Mutating a minibinder against a GAF domain-containing protein

The target is a GAF domain-containing protein from Xanthomonadales.

Target sequence: MDAESTQPCPAGRFLAAPDAELAGLEQALRGCNTPAEAAWRLAEAAGRLLELSDCVVYLRPRAQGALVQVAAWGSKQVAIGILENPIRLPIGLGIVGACARDRVPVLVADTLLDYRYVPDVDNSRSELAIPLIRRGQLVGVLDSEHNEPDYYNSLHIRALLKLAEVFVECEAVGYLAEV

Starting binder sequence: MSEEFKKIKEEAFQIAKKELKNNKKLINAFMSGLVDGIDIEDLEEFINEAVKIIERIKRGEKLR

Predicted starting complex, target first:
């Protein structure tokens, strides 16, 4: 760690109206009847607020050792509310799987330098994964990706953590944490 | 680390090497998910799901 890094965030990077986006998500979640509906609202909120290249919400079917892609913002979205070929990702695999296994946020400043990163057809250069934890139970992962390295700053991280908190407390996802 | 775990981990490595040939980055990513102390049922689930991911990569299908 250098004694004082004052390198500014990239010019023009700030979060427009984060409180409004959080309030909008809370309101939208009240209308959701399924975890998948809630996950689509979360992906949209995160992608819009942080201007992400891609965002995918994974949910954990109760007591399983794998995560299922259920919602996306960006290129994986084929149509409104429809994912192209969703995968099941085992806990432990990749950045998302490490986040789920360790139950802590994982920030990757440059995916080219992280041995956990699973290469894809269109590779991102930075990634931030947030565990979705309700009542001590892992219910999913919010995975955000950007095509530039070093994209995420402290405002981005705090915003994703707040969105994740709002999501895990909504009623539509409550039974994912139940036995 | 149990001898059973070491044997299964070695078998998983041989499967990854066979399916991914010399793609060292992808082999390393897959092997990084095999942590010590995982019970056998979770390890088997990991391997089964990881093989499915490998098949999609070989077909050139988008994961994310």
């Amino acid at each position: 760690m250098d004694a004082e890094s004052t390198q500014p965030c990239p010019a023009g990077r700030f979060l427009a109206a984060p409180d409004a986006e959080l309030a909008g998500l809370e309101q939208a979640l009240r209308g959701c009847n399924t975890p998948a509906e809630a996950a689509w609202r979360l992906a949209e909120a995160a992608g819009r607020l942080l201007e992400l290249s891609d965002c995918v919400v994974y949910l954990r079917p109760r007591a399983q050792g794998a995560l299922v892609q259920v919602a996306a913002w960006g290129s994986k979205q084929v149509a409104i509310g429809i994912l192209e070929n969703p995968i099941r990702l085992p806990i432990g695999l990749g950045i998302v799987g490490a986040c789920a296994r360790d139950r802590v946020p994982v920030l990757v400043a440059d995916t080219l330098l992280d041995y956990r990163y699973v290469p894809d057809v269109d590779n991102s250069r930075s990634e931030l994964a947030i565990p979705l934890i309700r009542r001590g139970q892992l219910v999913g992962v919010l995975d955000s990706e950007h095509n530039e390295p070093d994209y995420y700053n402290s405002l981005h991280i705090r915003a994703l953590l707040k969105l994740a908190e709002v999501f895990v407390e909504c009623e539509a996802v409550g039974y994912l944490a139940e036995v | 680390m149990s001898e059973e775990f070491k044997k299964i981990k070695e078998e998983a490595f041989q499967i990854a090497k066979k399916e991914l040939k010399n793609n060292k980055k992808l082999i390393n990513a897959f092997m990084s998910g095999l942590v010590d102390g995982i019970d056998i049922e979770d390890l088997e689930e990991f391997i089964n799901e990881a093989v499915k991911i490998i098949e999609r990569i070989k077909r050139g299908e988008k994961l994310r």

All structures and outcomes here come from computed predictions, and no affinity has been measured.

What does I57Y/L63N do to the starting binder? Its Ile57, in helix 3, grazes target Val118, while its loop residue Leu63 rests against target Ile87 and Asp120 and makes backbone hydrogen bonds to Gln69, Lys76 and Asp120. Predicted affinity is much lower, and the starting design remains the parent. The model cannot place this candidate reliably. A bulky tyrosine may crowd the interface, or a polar asparagine may suit Ile87 poorly, but the two cannot be separated.

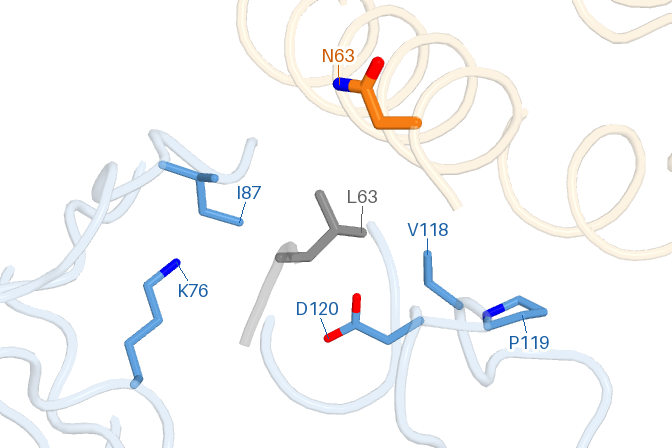
L63N overlaid on the parent's pose near target Lys76, Ile87 and Asp120, with the old side chain gray, the new one orange and target residues blue. In every panel, a dashed line is a polar contact in that particular model; some don't hold up in repeat predictions, and the text doesn't count them.

How does R64H fare? The binder's terminal Arg64 hydrogen-bonds to target Tyr117, Val118 and Asp120 and forms a salt bridge with Glu145. The modelled interface is essentially unchanged, so the parent stays. His64 loses the Tyr117 hydrogen bond and trades the salt bridge for a hydrogen bond. A new salt bridge from binder Lys62 to target Asp120 may make up the difference.

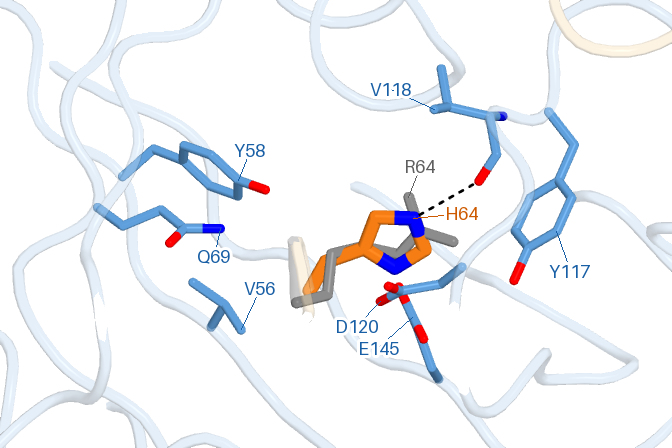
R64H near target Tyr117, Val118, Asp120 and Glu145.

What about K25R/L63V? Binder Lys25, in helix 2, only brushes target Leu112 and Tyr115, and Leu63 lies against target Ile87 and Asp120. The pair is predicted to stabilize the complex greatly, and this candidate becomes the parent. Arg25 hydrogen-bonds to the backbone of target Thr111 and leans on Pro119. Val63 keeps leucine's nonpolar packing, though the backbone bond to target Lys76 goes. Arginine's longer reach plausibly helps, but neither mutation is tested alone.

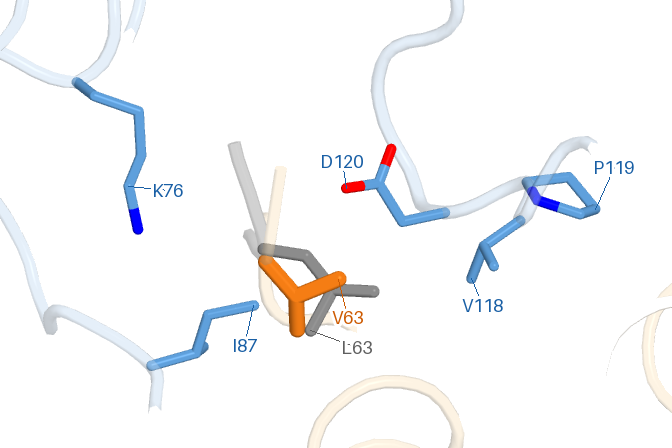
L63V near target Lys76, Ile87 and Asp120.

Does F46Y change anything? Binder Phe46, in helix 3, lies across target Pro90, Gly92 and Leu93. The modelled interface improves, and Tyr46 is carried forward in the new parent. The ring keeps the same neighbours, so local contacts do not explain the gain. A subtle repositioning may: binder Asn28 now meets target Tyr115, Val63 regains its bond to target Lys76, and binder Arg56 no longer sits near that lysine's like charge.

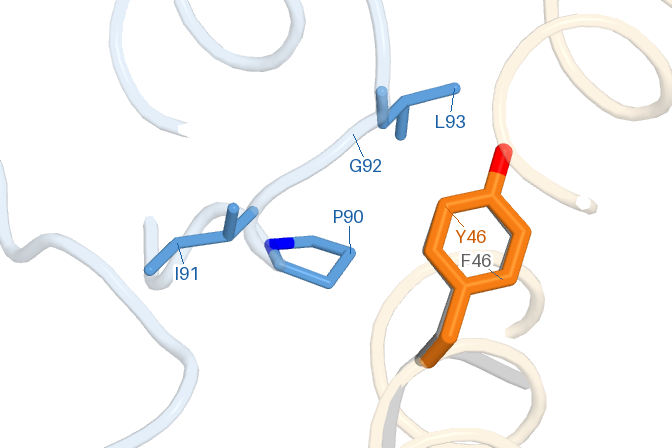
F46Y near target Pro90, Gly92 and Leu93.

What happens with N28I? Binder Asn28, in helix 2, rests against target Tyr115. The candidate is far less likely to bind, by the model, and is dropped. No dependable binding pose emerges. Although isoleucine can pack well on aromatic rings, its branched, nonpolar bulk may fit badly here.

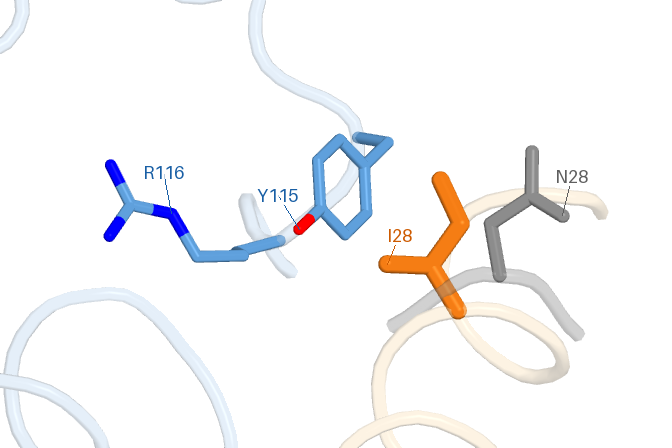
N28I overlaid on the parent's pose near target Tyr115 and Arg116.

How do L26Y/R64H work together? Binder Leu26, in helix 2, touches target Pro119. In this parent, Arg64 has added a salt bridge to target Asp120 and hydrogen bonds to Asp122 and Asn123. Predicted affinity is about the same, and neither mutation is kept. Tyr26 covers target Val118 and Pro119 and hydrogen-bonds to the latter's backbone, while His64 forms no salt bridges. Gains at one site may offset losses at the other.

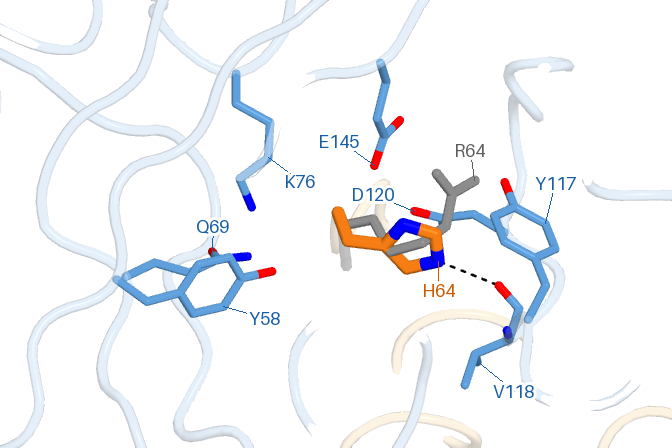
R64H near target Tyr117, Val118, Asp120 and Glu145.

And R56S/R64H? Binder Arg56 reaches from helix 3 to hydrogen-bond with the backbone of target Asn85 and Pro86, while Arg64 pairs with target Asp120 and Glu145. The candidate underperforms severely in silico and is set aside. Its position on the target is uncertain. Serine is probably too short to replace those bonds, though the histidine may share responsibility.

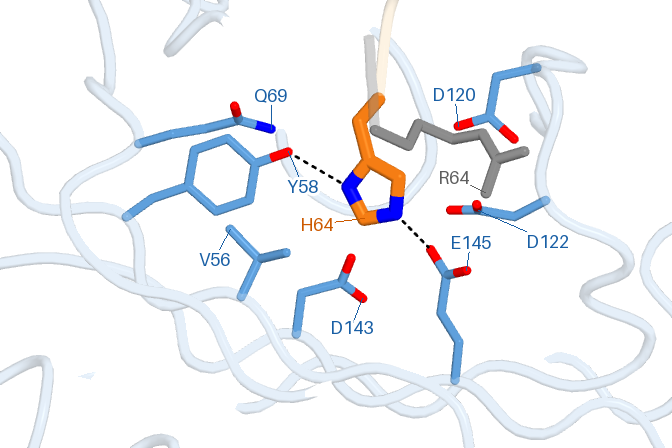
R64H near target Gln69, Asp120, Asp122 and Glu145.

What follows from L26N? Binder Leu26 offers a nonpolar surface to target Pro119. The modelled interface deteriorates, so leucine stays. Asn26 hardly reaches target Val118 or Pro119, and binder Asn28 and Ala29 lose their packing on target Tyr115 and Val118, respectively. This patch seems to prefer a larger, more hydrophobic partner, consistent with the contacts tyrosine makes there.

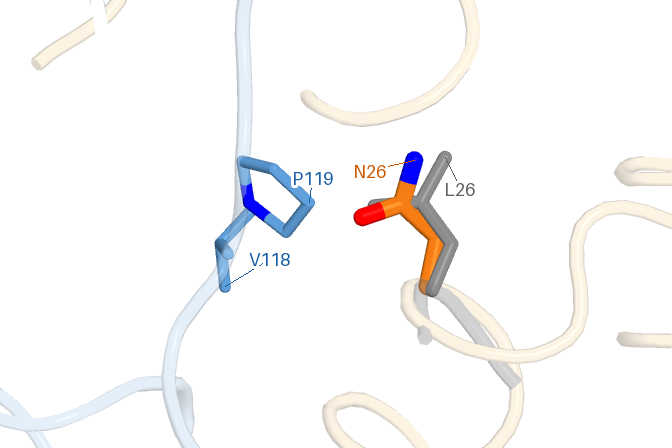
L26N near target Val118 and Pro119.

What is the effect of E45K/R64Y? Binder Glu45, in helix 3, touches target Gly65 and forms a salt bridge with Arg88, while binder Arg64 bridges to target Asp120 and Glu145. These mutations are predicted to destabilize the complex sharply and are not retained. Lys45 finds no lasting partner, and Tyr64 keeps the backbone bond to target Asp120 but now lies against Tyr58. Both sites lose complementary charges, and either could account for the decline.

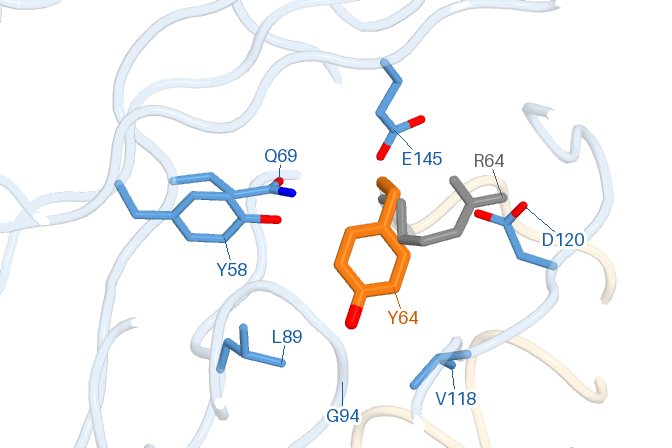
R64Y near target Tyr58, Asp120 and Glu145.

What does R64H do alone in the current parent? Binder Arg64 sits in a polar network that includes target Tyr117, Asp120, Asn123 and Glu145. Predicted affinity is lower, and arginine stays. His64 still hydrogen-bonds to Glu145 but loses the salt bridges and the bonds to Tyr117, Asp122 and Asn123. The same mutation is neutral in the starting design, perhaps because arginine has fewer partners there. The result also suggests that Tyr26 compensates for it in L26Y/R64H.

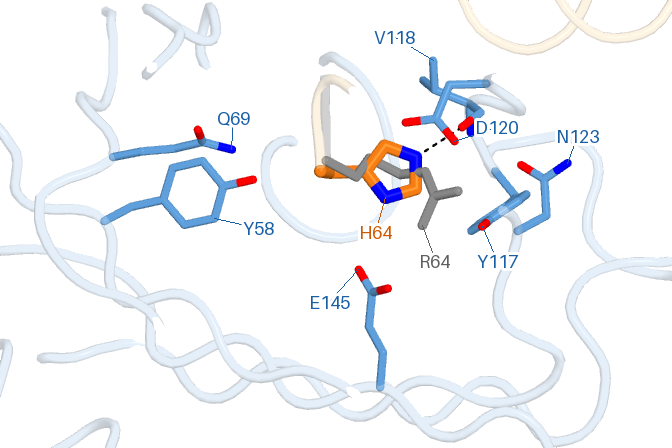
R64H near target Tyr117, Asp120, Asn123 and Glu145.

Where does E49L/R64H lead? Binder Glu49, in helix 3, lies against target Arg88 and Pro90 and forms a salt bridge with Arg88, while Arg64 engages the target's acidic residues. The modelled interface deteriorates drastically, and the parent stands. The model settles on no convincing arrangement. Because R64H alone costs less, losing the glutamate probably adds to the damage.

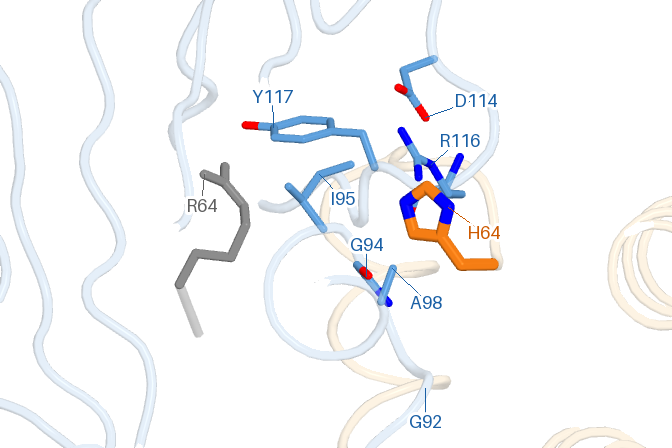
R64H overlaid on the parent's pose, with target Asp114, Arg116 and Tyr117.

How does N28A/E45Q compare with the parent? Binder Asn28 contacts target Tyr115, and Glu45 pairs with target Arg88. The candidate underperforms in silico and is not adopted. Ala28 still meets Tyr115, but Gln45 only skims target Gly65, Ala66 and Arg88. Glutamine has glutamate's shape without its charge, making the lost salt bridge a likely cause, although a contribution from alanine cannot be excluded.

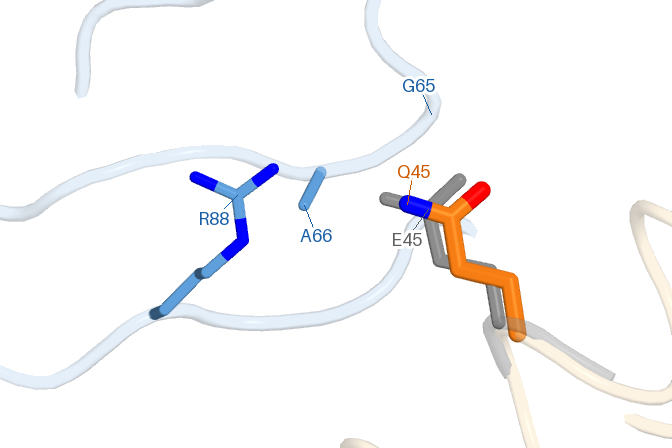
E45Q near target Gly65, Ala66 and Arg88.

What about E49L by itself? Binder Glu49 supplies both packing against target Pro90 and a negative charge beside Arg88. By the model, the candidate is much less likely to bind, so glutamate stays. No reliable pose is found even with binder Arg64 intact. Leucine could offer packing but cannot form a salt bridge, which points to charge as the important feature.

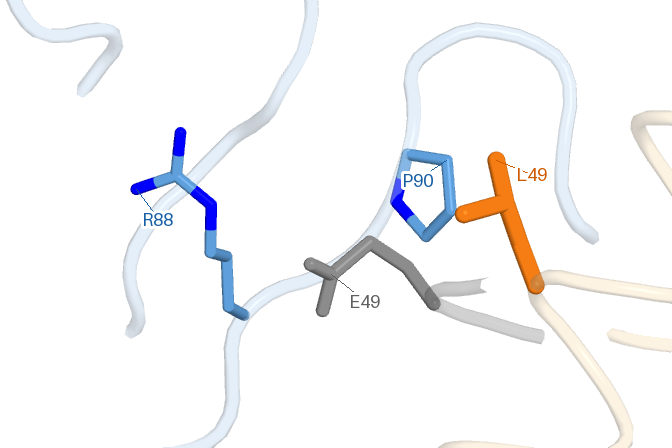
E49L near target Arg88 and Pro90.

How does F30W turn out? Binder Phe30, in helix 2, makes only glancing contact with target Leu93. Predicted affinity is far lower, and the mutation is discarded. Trp30 is just as marginal against Leu93, while binder Val63 loses its bond to target Lys76 and binder Arg56 moves near that lysine. These changes hardly explain so large a drop; the bigger ring may disturb the binder's own packing.

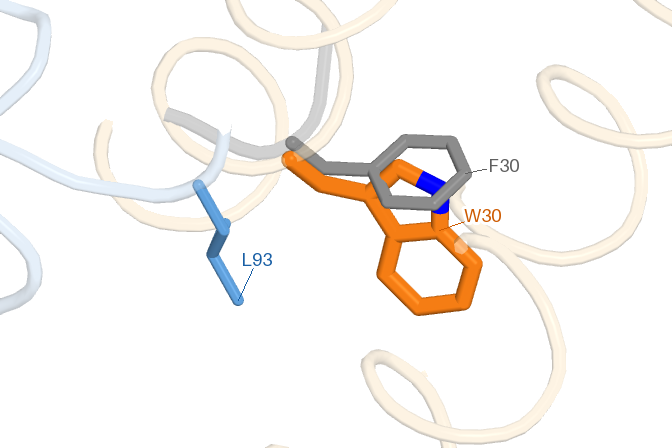
F30W near target Leu93.

What comes of A50L/I57T? In binder helix 3, Ala50 lies just within reach of target Pro90 and Leu93, and Ile57 rests on target Asp120. The pair is predicted to destabilize the complex strongly, and the parent is retained. The model gives no trustworthy placement. Leucine may overfill a tight space, or the smaller, polar threonine may give up useful packing.

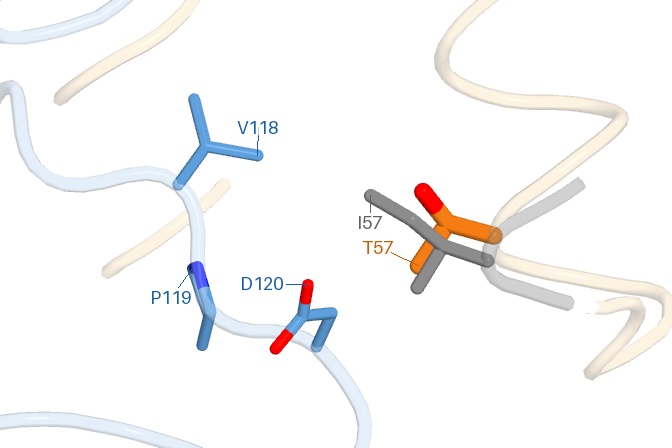
I57T overlaid on the parent's pose near target Val118, Pro119 and Asp120.

What does E49K do? Binder Glu49 sits against target Pro90 and balances the positive charge of Arg88. The candidate underperforms badly in silico and is left behind. It has no well-defined pose on the target. Lysine would put like charges together, but since neutral leucine also fares very poorly, losing the acid is probably enough.

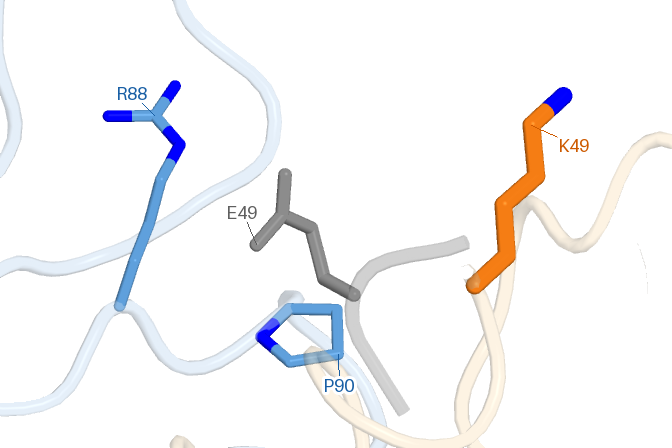
E49K overlaid on the parent's pose near target Arg88 and Pro90.

The best design overall carries K25R/F46Y/L63V. Its predicted affinity is far higher than the starting binder's, and its interface is modelled with confidence.

Final binder sequence: MSEEFKKIKEEAFQIAKKELKNNKRLINAFMSGLVDGIDIEDLEEYINEAVKIIERIKRGEKVR

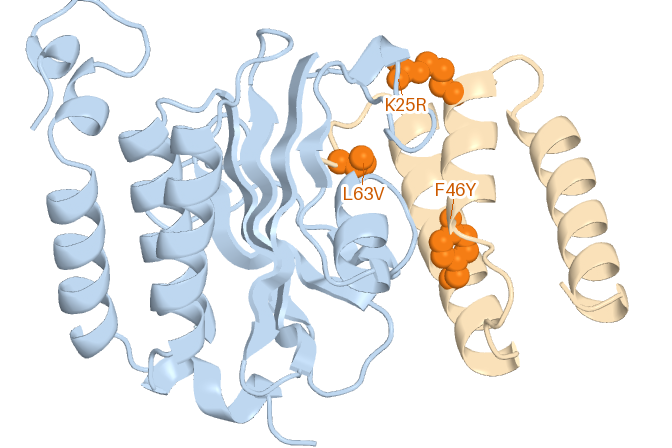
The whole final complex, with the target pale blue, the binder pale orange and the side chains from K25R/F46Y/L63V as orange spheres.

What does this target want from a binder? The predictions favor complementary charges: binder Glu49, and probably Glu45, facing target Arg88, and binder Arg64 among target Asp120 and Glu145. They favor tyrosine at binder position 46 over target Pro90, Gly92 and Leu93, and a sizeable hydrophobic or aromatic side chain at position 26 against target Pro119. Binder Arg25, reaching target Thr111, and Val63, against target Ile87, are supported as a pair. Binder Arg56, Ala50 and Ile57 look worth keeping, though each is changed only alongside another mutation.

The predictions argue against neutralizing or reversing the binder's charges at these salt bridges. They also disfavor asparagine at binder position 26, isoleucine at 28 and tryptophan at 30. A residue that hardly touches the target is not necessarily an invitation to add bulk.